Single swaps in a minibinder against a MarR family regulator

The target was a DNA-binding transcriptional regulator of the MarR family, from Actinomycetes.

Target sequence: MCGRGVKLVADVPGMPPTGQLLVGLARLGQAVRMEAWRNAGPHHLSPLQADIILLLHGRGGALRQGEIVTALASTPPTVSDAVKVLRKKELVDAGRDPGDARVMLLGLTPAGHDEAARLAIQSEKLTDAVSALDPADFAAMLRGMTHLMRELQDRRAIPVSQMCLTCRFFVPQAHADPLRPHHCDFVDAPFGDAELRVTCPDHDPA

Starting binder sequence: NREDIIEKIERAEERIEILTTTFLRIMDYYVRNNPNDADTIAIGEYHLKEFIEKFKIYFGAYLRYAEKLRRL

In silico complex, binder last:
Amino acid sequence: MCGRGVKLVADVPGMPPTGQLLVGLARLGQAVRMEAWRNAGPHHLSPLQADIILLLHGRGGALRQGEIVTALASTPPTVSDAVKVLRKKELVDAGRDPGDARVMLLGLTPAGHDEAARLAIQSEKLTDAVSALDPADFAAMLRGMTHLMRELQDRRAIPVSQMCLTCRFFVPQAHADPLRPHHCDFVDAPFGDAELRVTCPDHDPA
Amino acid sequence: NREDIIEKIERAEERIEILTTTFLRIMDYYVRNNPNDADTIAIGEYHLKEFIEKFKIYFGAYLRYAEKLRRL
């Protein structure tokens, strides 16, 4: 029971307000996944395959499969199957870690980087809807989402995400500026709730 | 605190190296494969814009930490 802070108005018959939020999250999640299928591109990528391409592109370097599993909150067999397909399509390449030959690293080929760019350019409908949000609503949603993710991570309901709230470089409320109160100690820059990362290539766990 | 600043300089240098190497590989592939349609031009522009944006971030961090180290 989450219970304590939500009930500020008279009860509406039917589903409680927390249930309304959960239905909304489920429907938004479904919309995101359906749009990813529509935008599969010339390589006919599944949503997971597209997520892997975008993750590897954002990191620029190479990752172990376990790091991909963690970053995408997925499972080892599911990621392994997707990586096999991406390697067969020549979008992902595998190599040995120069520092440890027992370690397999996965990175994008140049064609994979081009596909990442195409995916980013082609995400029209959801991007348009998100861009139409009032800036205050956008910031509130992103802040709320990241705090919810942290609560679920603390309860071990989801894997730890590589987000600002779990990063050793995140310094909340370091500045008096209400628009950019936080500080990132890696890039040495102030930022606000509208710029919170839920996946960050420079993440280092706290 | 000197060691912490050196670590951040080294992280920024590593990010710049990866970013630059990756960008050069992408541009070499782009030039060699000579695609001439509008989607290909848009992809090239995306890569350039992304490189410039990320380079400013990491190089900015490098300069700020290099200055902090010099003042110690």

All structures, and all verdicts on whether a swap strengthened, weakened or maintained binding, came from computation rather than measurement.

Variant 1. Swapping Y to Q at position 58, in the binder's second helix, greatly reduced predicted binding. The tyrosine had rested against target F186 and D202 and hydrogen-bonded to D202. Glutamine kept the hydrogen bond but lost the packing, which suggests that the aromatic ring supplied much of this position's value.

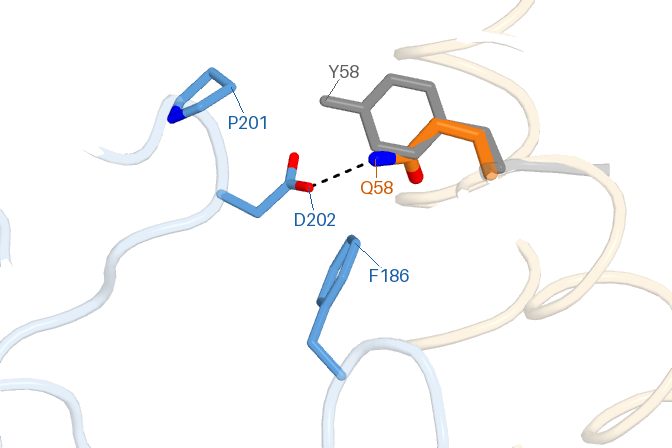
Y (gray) to Q (orange) at binder position 58, with target F186, P201 and D202 in blue. Dashes in these pictures mark polar contacts in a single prediction; the description keeps to bonds found in a majority of the models.

Variant 2. With A to G at position 61, in the second helix, predicted binding was unchanged. The alanine methyl group had sat against target V187, which glycine scarcely reached. That small contact appeared dispensable, as did a salt bridge from binder R64 to target D188 that also disappeared.

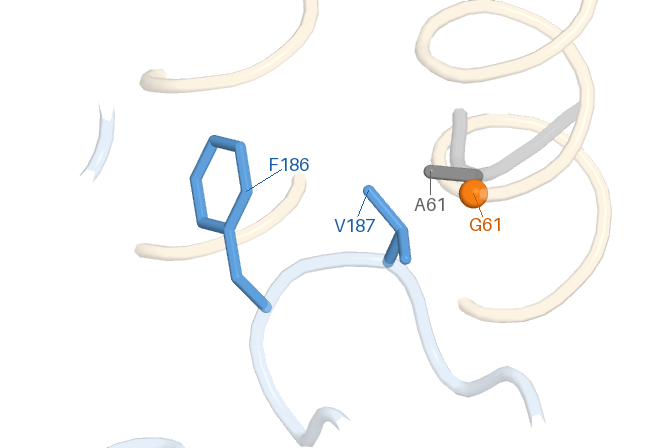
A to G at binder position 61, with target F186 and V187.

Variant 3. A to T at position 12, in the first helix, performed on a par with the parent sequence in silico. Both residues only grazed target F186, so the larger, more polar threonine added little to the interface.

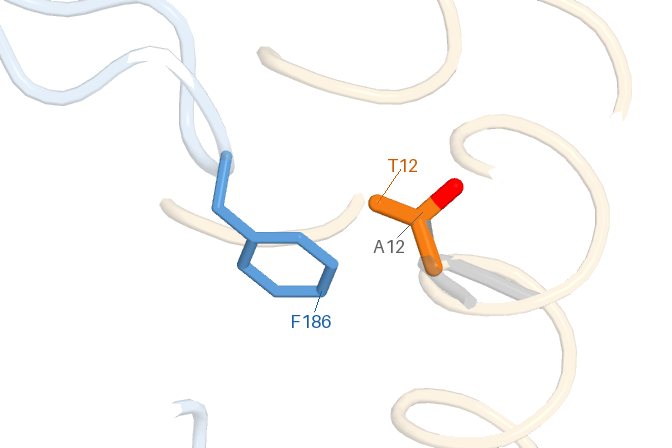
A to T at binder position 12, beside target F186.

Variant 4. The swap of E to Y at position 7, in the first helix, left predicted binding unchanged. Glutamate had formed a salt bridge with target R168 while lying near the like charge of target D204. Tyrosine gave up the bridge and hydrogen-bonded to D204, so the loss and gain may have cancelled.

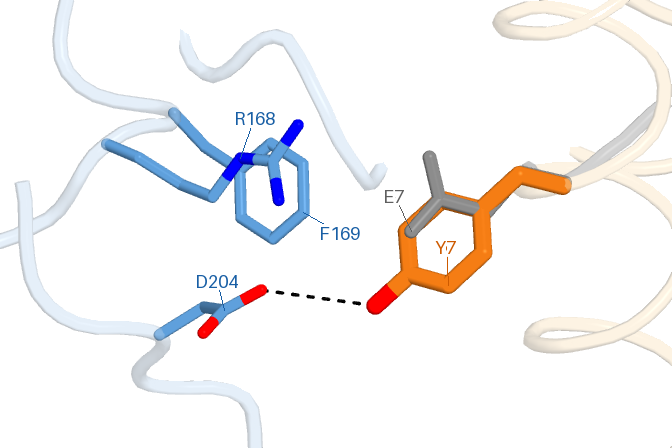
E to Y at binder position 7, with target R168, F169 and D204.

Variant 5. R to L at position 15, in the first helix, was predicted to impair binding. Leucine preserved the contact with target F186 but could not replace arginine's salt bridge to target D202. Binder E7 also lost its bridge to target R168, so the cost may have come partly from changes beyond the swapped residue.

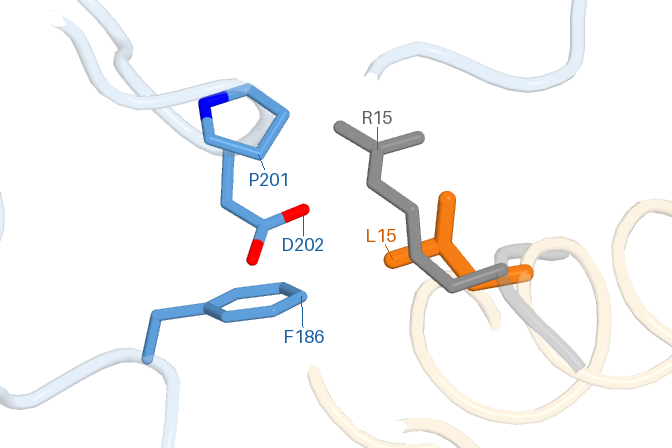
R to L at binder position 15, with target F186, P201 and D202.

Variant 6. Changing K to N at position 68, late in the second helix, made no appreciable difference to predicted binding. Lysine had paired with target D188, whereas the shorter, neutral asparagine found no lasting partner. Binder R64 also bridged to D188 and may have made the lysine redundant.

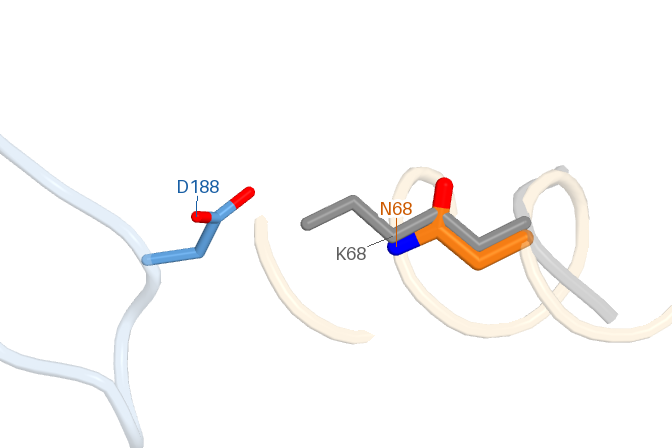
K to N at binder position 68, with target D188.

Variant 7. P to L at position 35, in the loop between the binder's helices, improved predicted binding, and this variant became the parent sequence. Neither residue made a stable contact with the target. Elsewhere, binder Y30 gained packing and a hydrogen bond with target D114, and binder Y58 reached target V187. Removing proline's backbone constraint may have let the helices settle differently, although the contacts did not establish this.

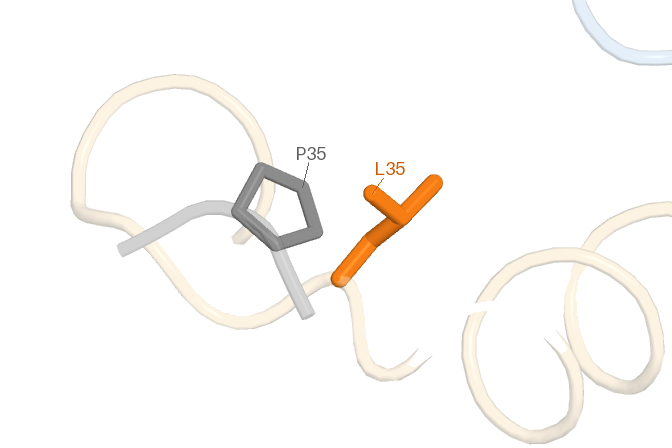
P to L at binder position 35, with no target residue near enough to be drawn.

Variant 8. Y to M at position 29, in the first helix, matched the new parent sequence by the score. Tyrosine had lain against target P110, and methionine touched both P110 and A111. A flexible nonpolar side chain apparently served this patch as well as a ring.

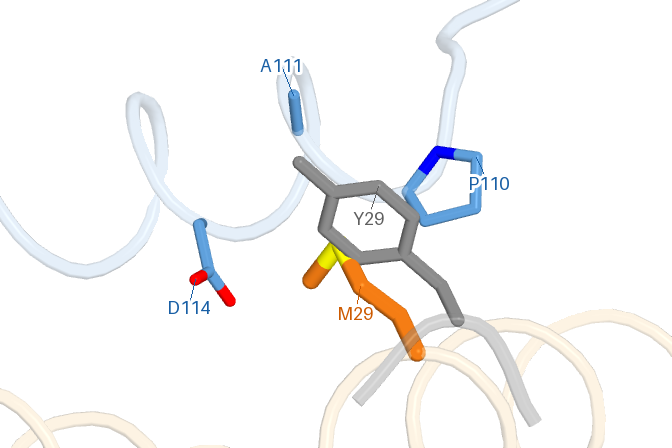
Y to M at binder position 29, with target P110, A111 and D114.

Variant 9. After a swap of K to Y at position 68, predicted binding was unchanged. The salt bridge to target D188 gave way to a hydrogen bond and packing with the same residue. As with asparagine, the result suggested that a positive charge was optional here.

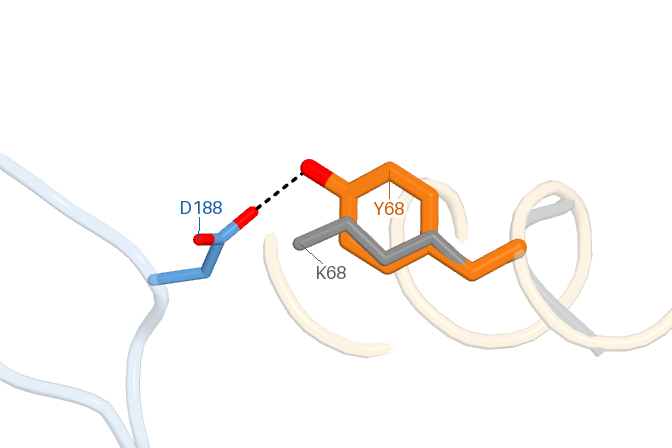
K to Y at binder position 68, with target D188.

Variant 10. K to F at position 8, in the first helix, neither improved nor impaired predicted binding. Phenylalanine lay against target F169 and D185, as lysine had, but lacked its hydrogen bond to the D185 backbone. Covering this surface may have mattered more than the polar link.

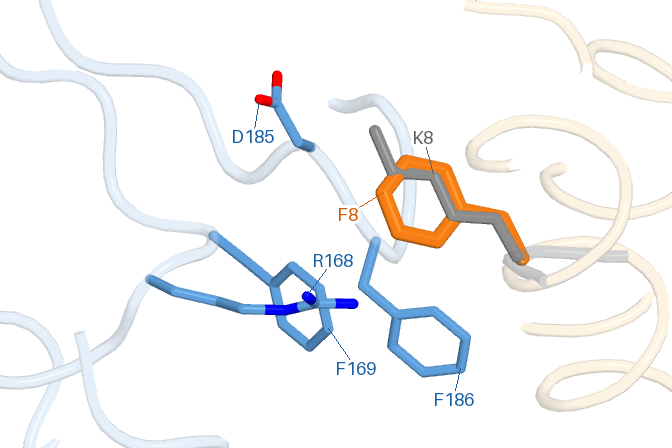
K to F at binder position 8, with target R168, F169, D185 and F186.

Variant 11. The variant with E to A at position 50, in the second helix, underperformed the parent sequence in silico. Glutamate had leaned on target H57 and hydrogen-bonded to it, a natural pairing of carboxylate and histidine. Alanine, short and nonpolar, kept neither interaction, which probably explains the decline.

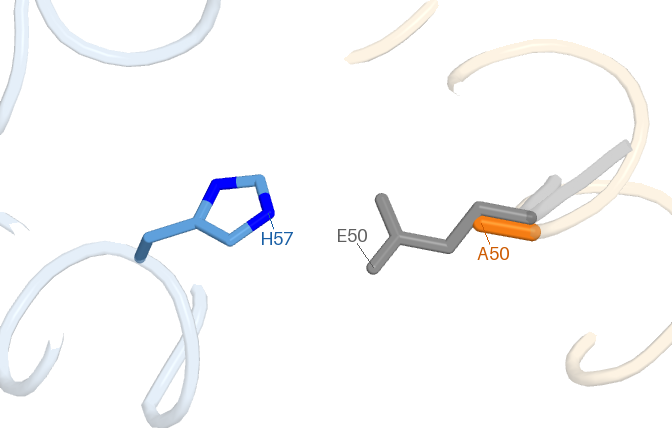
E to A at binder position 50, with target H57.

Variant 12. I to R at position 26, in the first helix, was inferior by the score. Isoleucine had packed against target H113. Arginine retained that contact, touched target P110, hydrogen-bonded to its backbone and formed a salt bridge with target D114. However, binder I43 lost contact with target A117 and R118, and binder Y58 with target V187. The long, charged side chain may have disturbed packing worth more than its new polar bonds.

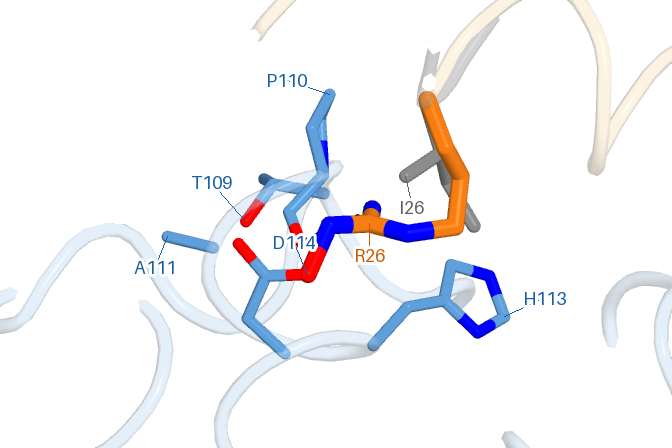
I to R at binder position 26, with target T109, P110, A111, H113 and D114.

Variant 13. Swapping R to V at position 15 left predicted binding unchanged. Arginine's salt bridge to target D202 was lost, and valine only brushed that residue. The missing bridge alone therefore seemed insufficient to explain the earlier leucine result, although the two swaps were made in different parent sequences.

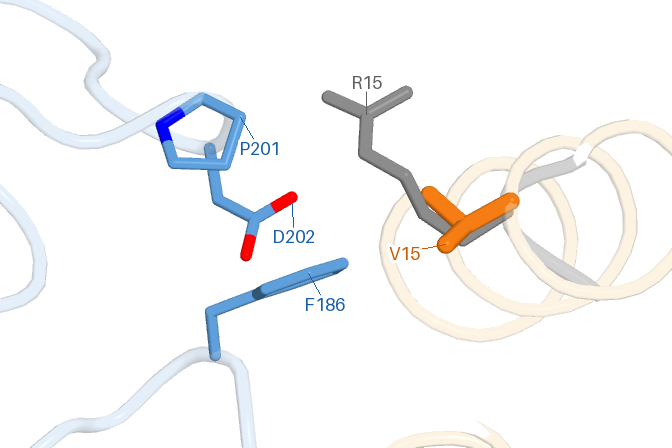
R to V at binder position 15, with target F186, P201 and D202.

Variant 14. Y to V at position 46, in the second helix, was level with the parent sequence in silico. Tyrosine had covered A117, A120 and I121 on a target helix. Valine lost A120 but held the others, suggesting that a smaller hydrophobic residue sufficed on this nonpolar surface.

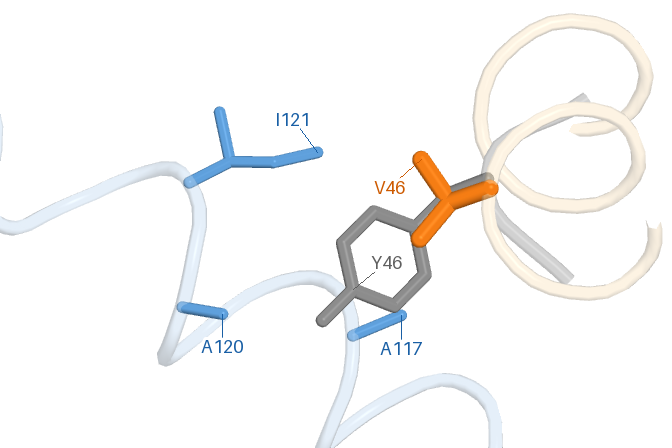
Y to V at binder position 46, with target A117, A120 and I121.

Variant 15. With Y to W at position 65, in the second helix, predicted binding held steady. Both rings rested on target D188, while the hydrogen bond moved from the backbone of target D185 to that of F186. Binder Y58 lost its contact with target V187, and binder R64 its bridge to D188, at no evident net cost.

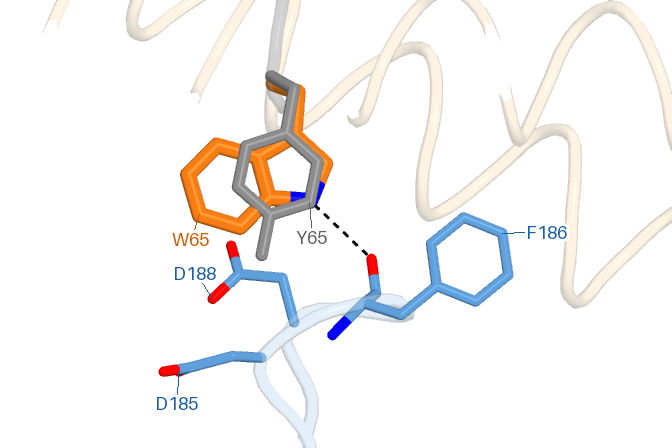
Y to W at binder position 65, with target D185, F186 and D188.

Variant 16. K to R at position 68 was equivalent to the parent sequence by the score. Arginine reproduced lysine's salt bridge with target D188, a conservative exchange at a position that had already tolerated neutral residues.

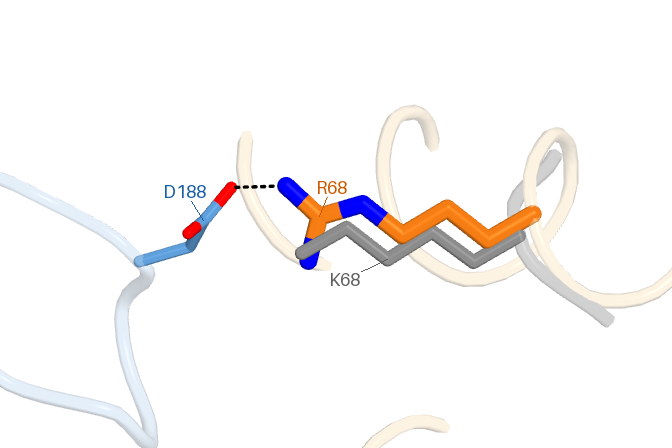
K to R at binder position 68, with target D188.

Variant 17. The variant with Y to H at position 30, in the first helix, outperformed the parent sequence in silico and replaced it. Like tyrosine, histidine lay against target D114 and hydrogen-bonded to it. Binder Y29 gained contact with target A111, while binder I43 lost contact with target A117. The smaller ring may have fitted better beside the aspartate, but the contacts did not clearly explain the gain.

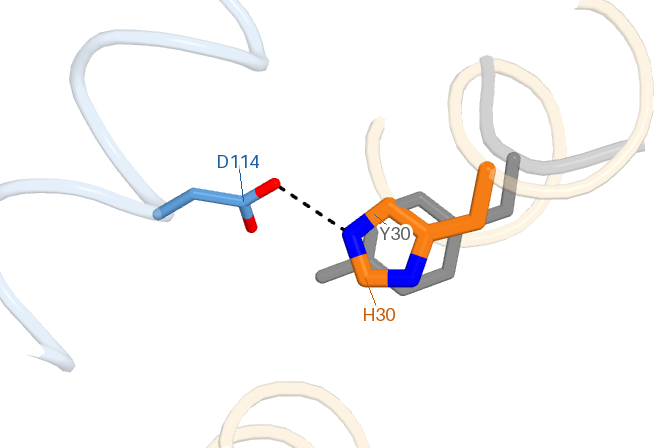
Y to H at binder position 30, with target D114.

Variant 18. A to E at position 12 reduced predicted binding. Alanine had been in marginal contact with target F186, and glutamate held no steady contact. Binder E7 lost its bridge to target R168 and binder K8 left target F169, while binder K8, R11 and K54 made new polar contacts. Since threonine had been tolerated, glutamate's length or its charge near an acidic target surface may have shifted the binder.

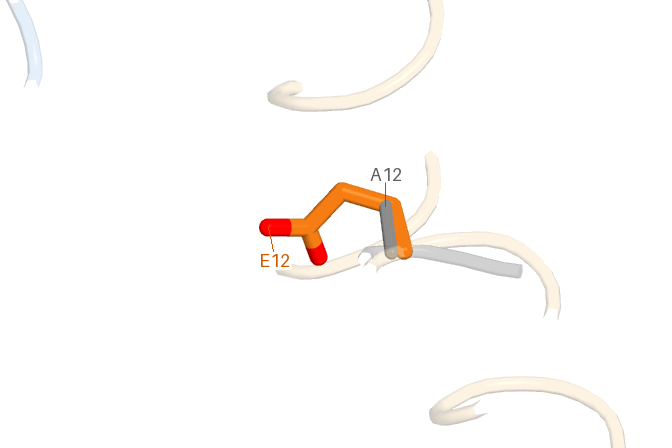
A to E at binder position 12, with the previous binder superposed on the new pose and no target residue near enough to be drawn.

The best design overall was variant 17, which carried P to L at position 35 and Y to H at position 30. Its predicted binding was greatly improved over the start, and its interface was modelled with confidence.

Final binder sequence: NREDIIEKIERAEERIEILTTTFLRIMDYHVRNNLNDADTIAIGEYHLKEFIEKFKIYFGAYLRYAEKLRRL

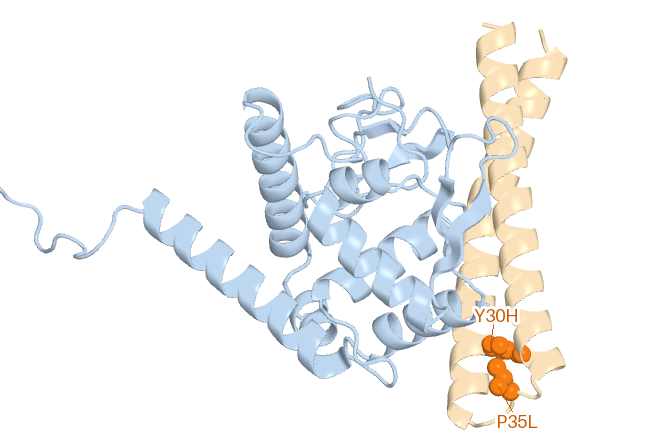
The final complex, with the target in pale blue, the binder in pale orange and the swapped side chains, L35 and H30, as orange spheres.

Taken together, the predictions favored a binder that engaged both the target's loops and its helices. On the loops, the clearest preference was for an aromatic ring at binder position 58, against target F186 and D202. On the helices, they favored a hydrogen-bonding glutamate at binder position 50 for target H57, a nonpolar isoleucine at 26 for target H113, and histidine over tyrosine at 30 for target D114. Away from the interface, leucine was preferred to proline at binder position 35.

Binder positions 7, 8, 29, 46, 61, 65 and 68 tolerated the individual swaps tried, and several salt bridges could be lost without a predicted penalty. The choices to avoid in the binder, according to the predictions, were glutamine at 58 above all, alanine at 50, arginine at 26 despite its extra contacts, glutamate at 12, and leucine at 15, where arginine or valine served.